Interviewer: The target is the bacterial molybdopterin synthase sulfur carrier subunit: MITVHIKLFALGRELIGTGELDWNCPEGTTVETLLKQLKNEYPRFAELTSFLTAVNMEYVEPNTALKDGDEVAIIPPVSGG

The starting nanobody, numbered sequentially along its chain: QVQLVESGGGLVRPGGSLRLSCAASGSTFGLLLMGWYRQAPGKQRELVARISPGGGTDYADSVKGRFTISRDNAKNAVYLQMNSLKPEDTAVYYCNALNLREPSAEYWGQGTQVTVSS

Structure prediction before any mutation:
Amino acid sequence: MITVHIKLFALGRELIGTGELDWNCPEGTTVETLLKQLKNEYPRFAELTSFLTAVNMEYVEPNTALKDGDEVAIIPPVSGG
Amino acid sequence: QVQLVESGGGLVRPGGSLRLSCAASGSTFGLLLMGWYRQAPGKQRELVARISPGGGTDYADSVKGRFTISRDNAKNAVYLQMNSLKPEDTAVYYCNALNLREPSAEYWGQGTQVTVSS
């Protein structure tokens, strides 16, 4: 099991109810799998239909594997303002 | 904590070019997702382009191939090179910054007008 640190912006923050969330998942979990797990735990997260994902400050593709301690930012195109 | 100042807007003919600059104050520039948004009269503010601290970019479909975002971390600045400008690019362009470690920390500039007209 690994722990990743999720940062949620704009609509994503509203849908989950927090801007920061620690997430435990199996080793070898990808960004794509993490997003499916979030939708299962927080069904309203599925309302967020467009966003990019950054891991440790760099944009990544959905098949990117996560490591223990990774910072995962979920960034919709609409700002929180 | 962070102040953003845009410059470089103006009046240009269709097919012309402009370069927008955004100067950012503060010591957290390396954590900032920098971006440009625009708002035309009567429309909602929309994303134009974003650039991550590491240089990854994201563009609206309507500007791909015509606009290029870049950053200079030594000067705490972000630029938008706008080529092949069209009348529908007419808008106020705003610089935006998001702190990727502090989701509540978002900053906006005052905006700079871009007008594309014959």
């Amino acid at each position: 099991m690994i722990t990743v640190h999720i940062k949620l912006f704009a609509l994503g923050r509203e849908l989950i109810g927090t801007g920061e969330l620690d997430w435990n998942c199996p080793e070898g979990t990808t960004v794509e799998t993490l997003l499916k797990q979030l939708k299962n735990e927080y069904p309203r997260f599925a309302e967020l239909t467009s966003f990019l994902t950054a891991v440790n400050m760099e944009y990544v593709e959905p098949n990117t594997a996560l490591k223990d301690g990774d910072e995962v930012a979920i960034i919709p195109p609409v700002s929180g303002g | 904590q962070v102040q953003l100042v845009e410059s470089g807007g103006g009046l240009v003919r269709p097919g012309g070019s402009l370069r927008l600059s955004c100067a950012a104050s503060g010591s957290t520039f390396g954590l900032l997702l920098m971006g440009w948004y625009r708002q035309a009269p009567g429309k909602q503010r929309e994303l134009v382009a974003r650039i991550s601290p590491g240089g990854g970019t994201d563009y609206a479909d309507s500007v791909k191939g015509r606009f290029t975002i870049s950053r200079d971390n030594a000067k705490n600045a972000v630029y938008l090179q706008m080529n092949s400008l069209k009348p529908e690019d007419t808008a106020v362009y705003y610089c935006n910054a998001l702190n990727l470690r502090e989701p509540s920390a978002e900053y906006w500039g005052q905006g700079t007008q871009v007008t594309v007209s014959s």

Designer: All structures and outcomes here come from computation, not from experiment.

Interviewer: The binder's Arg50, in CDR2, hydrogen-bonds to the backbone of target Pro76. Give me a call on Arg50Phe: keep, cut, or indifferent?

Designer: Cut; predicted binding worsens sharply, and no reliable complex emerges. Phenylalanine's ring cannot donate that hydrogen bond, which may explain it.

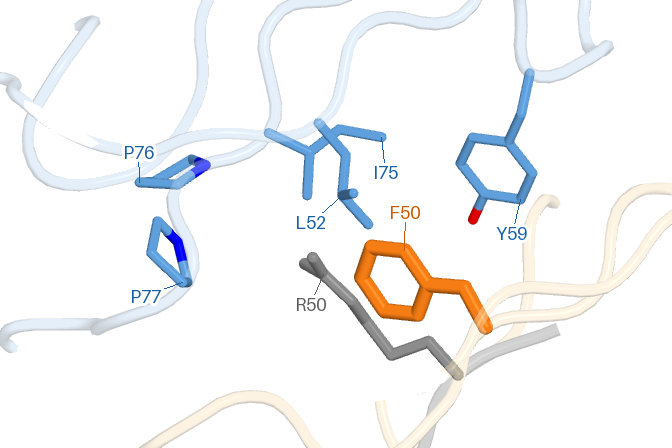
Arg50Phe near target Leu52, Tyr59, Ile75, Pro76 and Pro77, with the old side chain gray, the new one orange and target residues blue. Dashes in these pictures mark polar contacts in a single prediction; the text counts only contacts that most of the models share.

Interviewer: The binder's Leu33, in CDR1, rests against target Ile75. True or false: Leu33Ile would cost some binding.

Designer: True, much of the predicted binding is lost, and the placement becomes uncertain. Isoleucine is just as greasy but branches nearer the backbone, so shape probably matters here.

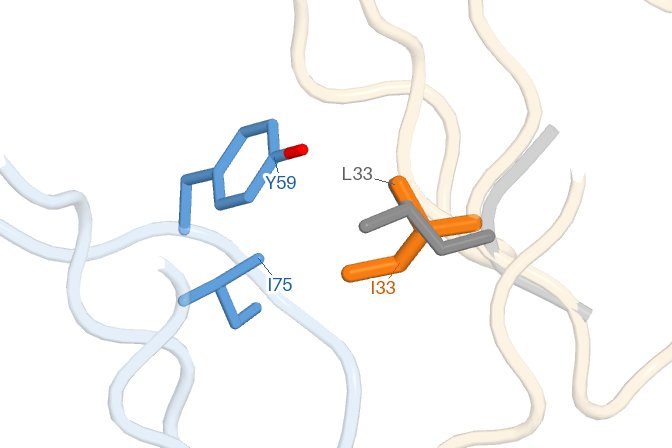
Leu33Ile beside target Tyr59 and Ile75.

Interviewer: In the binder, Ser52 touches target Tyr59, and Gly54's backbone hydrogen-bonds to target Glu58. CDR3's Pro103 lies against target Lys7, Phe9, Gly19 and Glu20, with a backbone hydrogen bond to Arg13. Can you tell me whether Ser52Trp, Gly54Asn and Pro103Asp together damage the interface?

Designer: Yes, predicted binding suffers badly, with no dependable binding arrangement. Crowding in CDR2 or a negative charge beside target Glu20 could be responsible, but the mutations can't be separated.

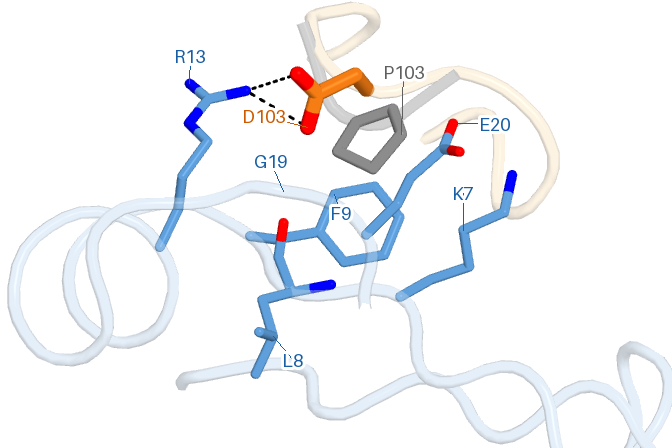
Pro103Asp among target Lys7, Leu8, Phe9, Arg13, Gly19 and Glu20.

Interviewer: Binder Ser52 meets target Tyr59, Pro53 meets target Met57, and Leu100 lies on target Phe9, Met57 and Ile75. What is the expected outcome of Ser52Arg with Pro53Thr and Leu100Tyr?

Designer: Probably much diminished binding. The model settles on no convincing complex, so no contacts single out a culprit. CDR2 gains bulk and loses a rigid proline, and either might disturb its fit.

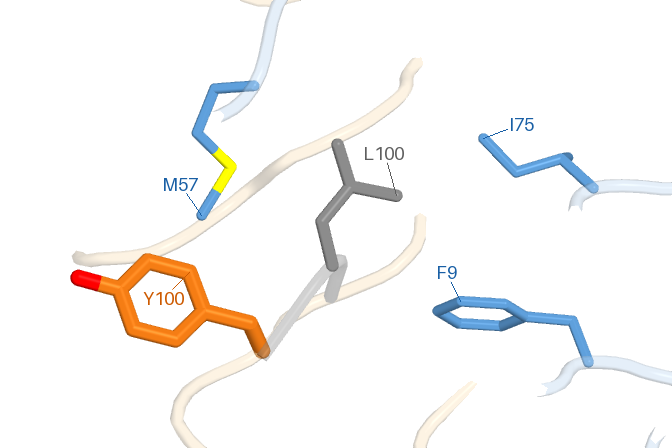
Leu100Tyr overlaid on the working design's pose, with target Phe9, Met57 and Ile75.

Interviewer: Binder Gly56, in CDR2, only grazes target Glu58 and Tyr59. Compare Gly56Met with the working design, still the starting sequence: which binds more tightly?

Designer: The working design, by a clear predicted margin. The methionine reaches target Tyr59, while contacts elsewhere shift: binder Glu106, for instance, loses its hydrogen bond to target Ser79. These changes don't clearly explain the decline.

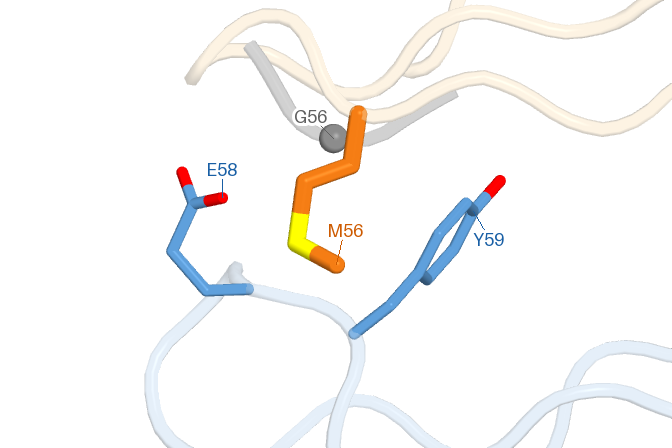
Gly56Met beside target Glu58 and Tyr59.

Interviewer: Back to binder Pro103, nestled among target Lys7, Phe9, Arg13, Gly19 and Glu20. Your call on Pro103Phe alone: keep, cut, or indifferent?

Designer: Cut; modelled binding falls steeply, and the binder has no trustworthy position. Proline is compact and restrains the backbone, so it plausibly holds CDR3 in a shape that fits this patch.

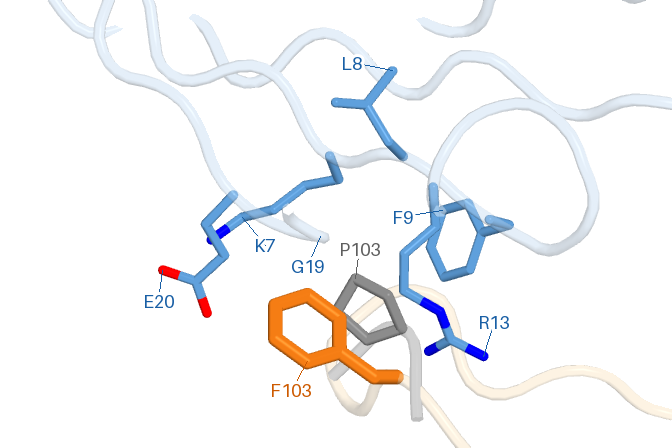
Pro103Phe among target Lys7, Leu8, Phe9, Arg13, Gly19 and Glu20.

Interviewer: Binder Leu100, in CDR3, contacts target Phe9, Met57 and Ile75. True or false: Leu100Trp would cost some binding.

Designer: False; it gains predicted binding and becomes the working design. The tryptophan lies against target Ala54, Asn56, Met57, Glu71 and Ala73, and hydrogen-bonds to Glu71. The small alanines probably leave room for a broad ring, whose NH offers a hydrogen bond that leucine cannot. Binder Tyr37 also shifts its hydrogen bond from the backbone of target Pro77 to that of Val78, but that happens with Gly56Met too, so it is unlikely to explain the gain.

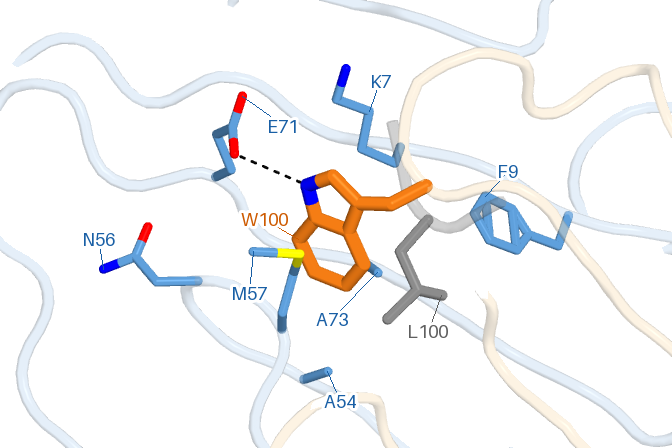
Leu100Trp with target Lys7, Phe9, Ala54, Asn56, Met57, Glu71 and Ala73.

Interviewer: Further along CDR3, Arg101 forms a salt bridge with target Glu71 but sits near the like-charged target Lys7. Binder Glu102 has no lasting contact, and Ser104 touches target Arg13. Do Arg101Asn, Glu102Asp and Ser104Glu together damage the interface?

Designer: No, they are predicted to benefit binding, and all join the working design. Binder Glu104 forms a salt bridge with target Arg13, Asn101 just brushes target Lys7 and Glu20, and Asp102 stays unengaged. Binder Trp100 adds a backbone hydrogen bond to target Lys7. Less repulsion and the new charge pair may outweigh the lost bridge, though no mutation can be credited individually.

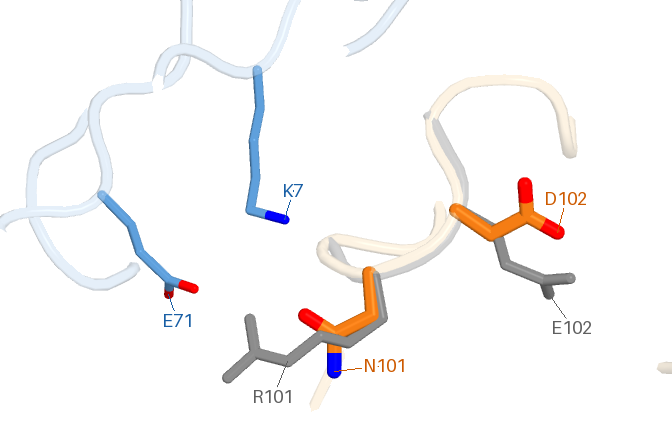
Arg101Asn and Glu102Asp with target Lys7 and Glu71.

Interviewer: Binder Trp100 now spans target Lys7, Ala54, Asn56, Met57, Glu71 and Ala73. What is the expected outcome of reverting it, Trp100Leu?

Designer: Probably far weaker binding, with no credible complex. Leucine is tolerated in the starting sequence, so the remodelled loop seems to depend on tryptophan, perhaps because binder Arg101 no longer holds target Glu71.

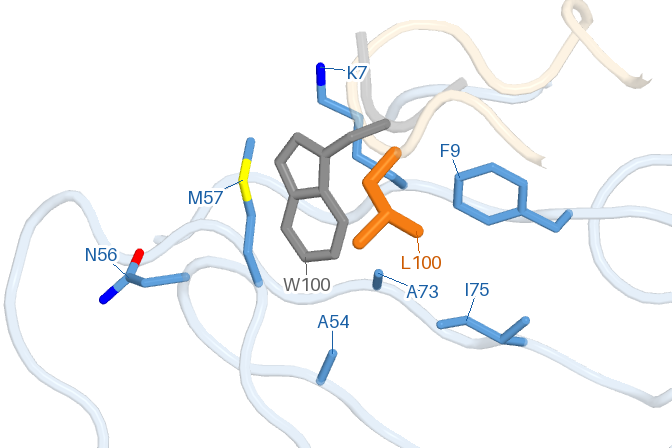
Trp100Leu with target Lys7, Phe9, Ala54, Asn56, Met57, Ala73 and Ile75.

Interviewer: Binder Leu33 touches target Ile75. Binder Arg50 now touches target Leu52 and hydrogen-bonds to the backbone of Ile75 and Pro76, while Trp100 covers the patch around target Ala54. Which binds more tightly, the working design or a mutant with Leu33Thr, Arg50His and Trp100Gln?

Designer: The working design, by far, in the predictions. The mutant can't be placed with confidence. Each replacement is smaller, so lost packing and reach are plausible causes, in unknown shares.

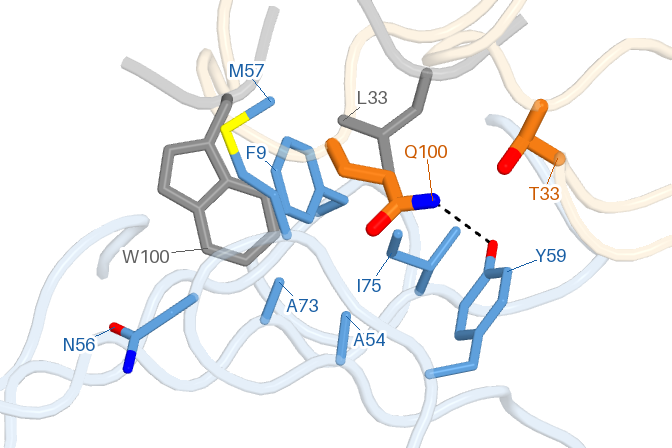
Trp100Gln and Leu33Thr with target Phe9, Ala54, Asn56, Met57, Tyr59, Ala73 and Ile75.

Interviewer: Binder Leu33 still rests on target Ile75. Keep, cut, or indifferent on Leu33Ser?

Designer: Cut; predicted binding drops heavily, leaving the complex unresolved. Small, polar serine would leave target Ile75 poorly covered. Taken with the isoleucine result, this suggests a need for leucine's shape as well as its hydrophobicity.

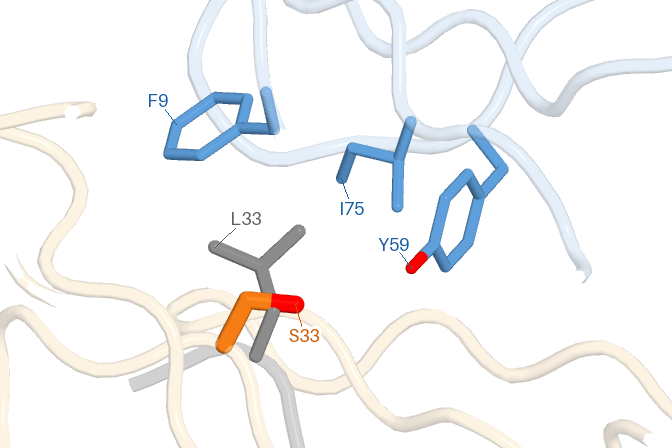
Leu33Ser near target Phe9, Tyr59 and Ile75.

Interviewer: Binder Arg50 bonds to the target backbone at Ile75 and Pro76, Thr57 skims target Tyr59, and Pro103 contacts target Phe9, Arg13, Gly19 and Glu20. True or false: Arg50His, Thr57Gly and Pro103Arg together would cost binding.

Designer: True, a large loss is predicted, without a reliable structure. Histidine may be too short to reach that backbone, and arginine would bring positive charge near target Arg13, but neither effect is isolated.

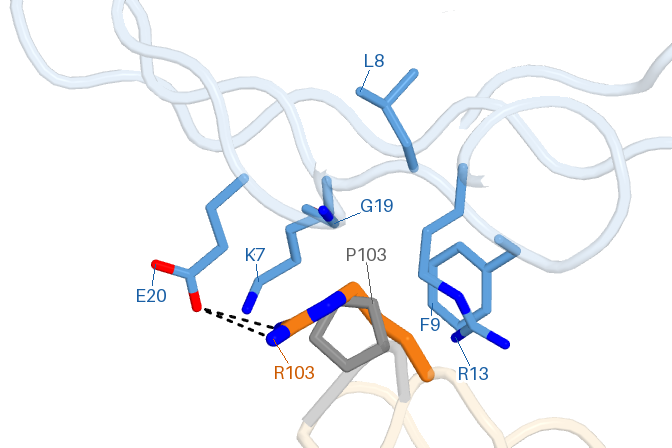
Pro103Arg among target Lys7, Leu8, Phe9, Arg13, Gly19 and Glu20.

Interviewer: Binder Ser52 sits against target Tyr59. Would you be able to tell me whether Ser52Met damages the interface?

Designer: Yes, modelled binding suffers greatly. The methionine touches target Met57, Tyr59 and Ile75, while binder Leu31 loses its contact with target Met57. A longer side chain may wedge the surfaces apart despite touching more, which would also fit the mutants carrying tryptophan or arginine here.

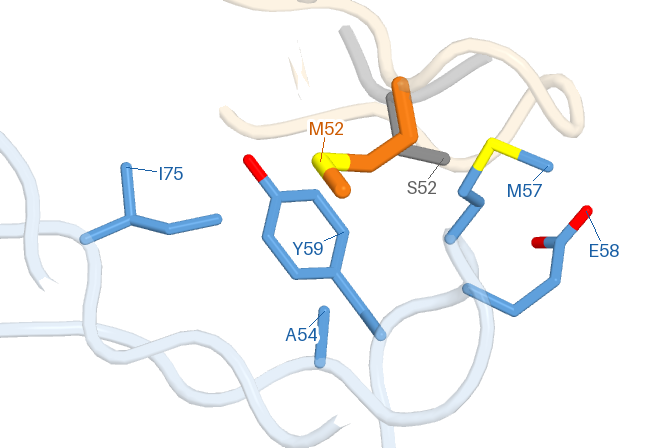
Ser52Met with target Ala54, Met57, Glu58, Tyr59 and Ile75.

Interviewer: Binder Gly56 makes only glancing contact with target Tyr59. What do you expect from Gly56Lys?

Designer: Probably about unchanged binding, so the working design stays. The lysine, along with binder Leu33 and Arg50, now meets target Tyr59, and binder Ser52 hydrogen-bonds to target Glu58. The contacts don't reveal why these additions bring no gain, or why lysine is tolerated where methionine, in the starting sequence, is not.

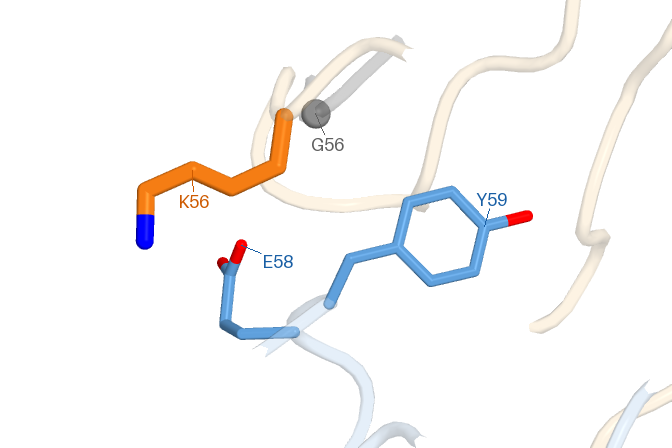
Gly56Lys beside target Glu58 and Tyr59.

Interviewer: Binder Leu31, in CDR1, touches target Met57, Gly56 grazes target Tyr59, and Glu104 pairs with target Arg13. Compare the working design with a mutant carrying Leu31Phe, Gly56Ser and Glu104Trp: which binds more tightly?

Designer: The mutant is predicted to, and it becomes the working design. Binder Phe31 keeps the contact with target Met57. Binder Ser56 touches target Tyr59 and hydrogen-bonds to its backbone and to Glu58. Binder Trp104 trades the salt bridge for a broad contact with target Arg13, Thr18, Gly19 and Glu20. Binder Ser52 and Gly54 also gain hydrogen bonds to the backbone of target Met57. A snugger CDR2 and wider CDR3 coverage may both help, but the credit belongs to the set.

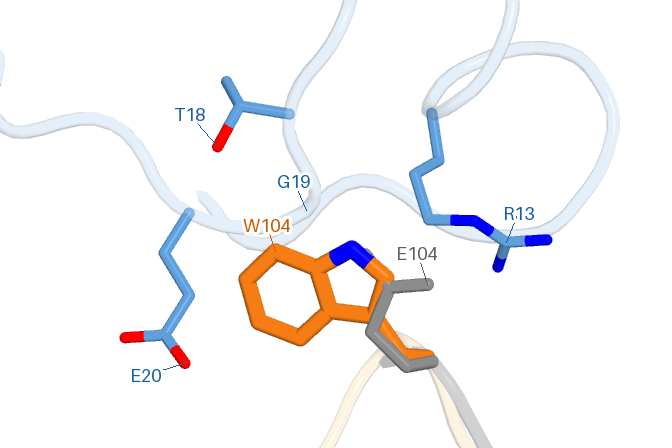
Glu104Trp with target Arg13, Thr18, Gly19 and Glu20.

Interviewer: Binder Leu98, in CDR3, lies against target Phe9 and Val78. Give me a call on Leu98Lys: keep, cut, or indifferent?

Designer: Cut; computed binding is far worse, with no well-defined complex. Burying a charge between hydrophobic side chains would mean stripping away its water with little in return.

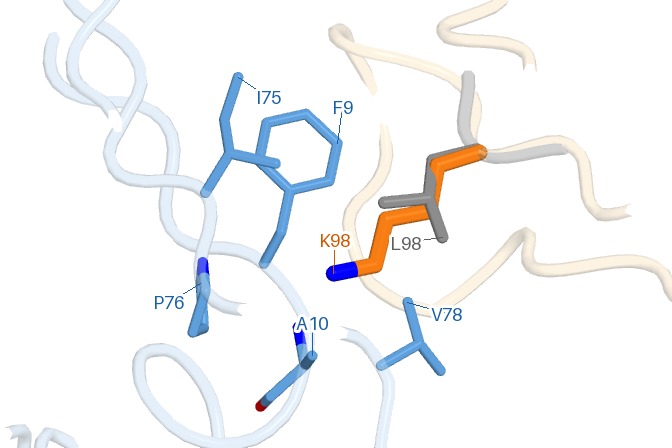
Leu98Lys overlaid on the working design's pose, with target Phe9, Ala10, Ile75, Pro76 and Val78.

Interviewer: Binder Ser56 bonds to target Glu58 and Tyr59, Trp100 covers the target's Ala54 and Glu71 patch, and Trp104 lies across target Arg13, Thr18, Gly19 and Glu20. True or false: Ser56Lys, Trp100Leu and Trp104Ile together would cost binding.

Designer: True, predicted binding falls a long way, and the placement is unreliable. Trp100Leu does comparable harm by itself in the previous working design, so it could suffice here; the other mutations' effects remain unknown.

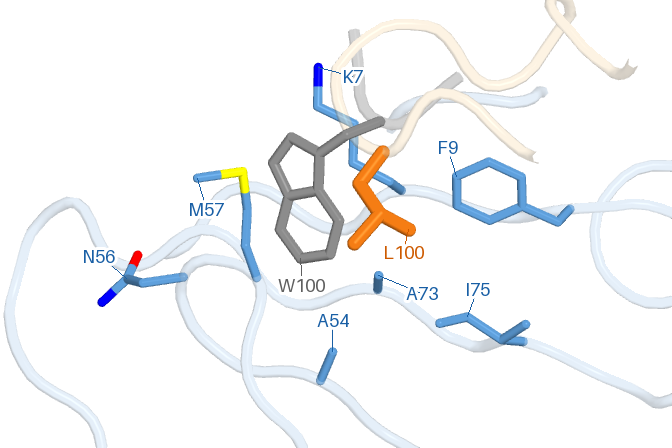
Trp100Leu with target Lys7, Phe9, Ala54, Asn56, Met57, Ala73 and Ile75.

Interviewer: Binder Arg50 touches target Leu52 and bonds to the backbone of Ile75. Binder Gly54 bonds backbone to backbone with target Met57, and Pro103 sits among target Lys7, Phe9, Arg13, Gly19 and Glu20. Do Arg50Trp, Gly54Trp and Pro103Tyr together damage the interface?

Designer: Yes, predicted binding suffers severely, and no believable complex results. Large rings may crowd these close-fitting sites. That agrees with the separate phenylalanine mutants at binder positions 50 and 103, but leaves position 54's share open.

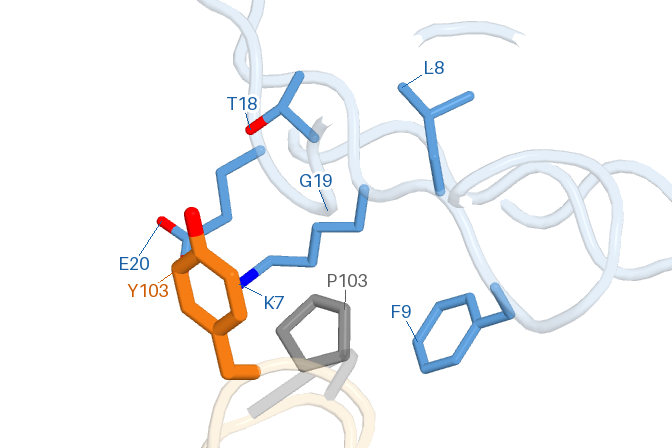
Pro103Tyr overlaid on the working design's pose, with target Lys7, Leu8, Phe9, Thr18, Gly19 and Glu20.

Interviewer: Which design comes out best overall?

Designer: The one differing from the start by Leu31Phe, Gly56Ser, Leu100Trp, Arg101Asn, Glu102Asp and Ser104Trp. Its predicted binding is far better than the start's, and its interface is modelled with confidence.

Its sequence is: QVQLVESGGGLVRPGGSLRLSCAASGSTFGFLLMGWYRQAPGKQRELVARISPGGSTDYADSVKGRFTISRDNAKNAVYLQMNSLKPEDTAVYYCNALNWNDPWAEYWGQGTQVTVSS

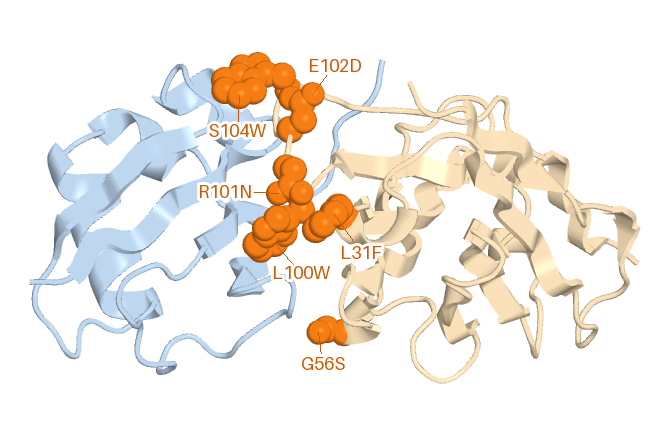
The whole final complex, with the target pale blue, the binder pale orange and side chains that differ from the start as orange spheres.

Interviewer: So what does this target want from a binder?

Designer: The predictions favor tryptophan at binder position 100, covering target Ala54, Met57 and Ala73 and hydrogen-bonding to Glu71. They favor leucine at 33 against target Ile75 and at 98 against target Phe9 and Val78, arginine at 50 reaching the target backbone, and proline at 103. Small CDR2 residues, namely Ser52, Gly54 and Ser56, suit hydrogen bonding along target Met57 to Tyr59. Binder Phe31, Asn101, Asp102 and Trp104 are supported only in combination, while framework Tyr37, Leu47 and Trp108 meet target Pro77 and Val78, their contribution untested.

The predictions argue against aromatic rings at binder positions 50 and 103, bulk at 52, a positive charge at 98, swapping out Leu33 even for isoleucine, and shrinking Trp100.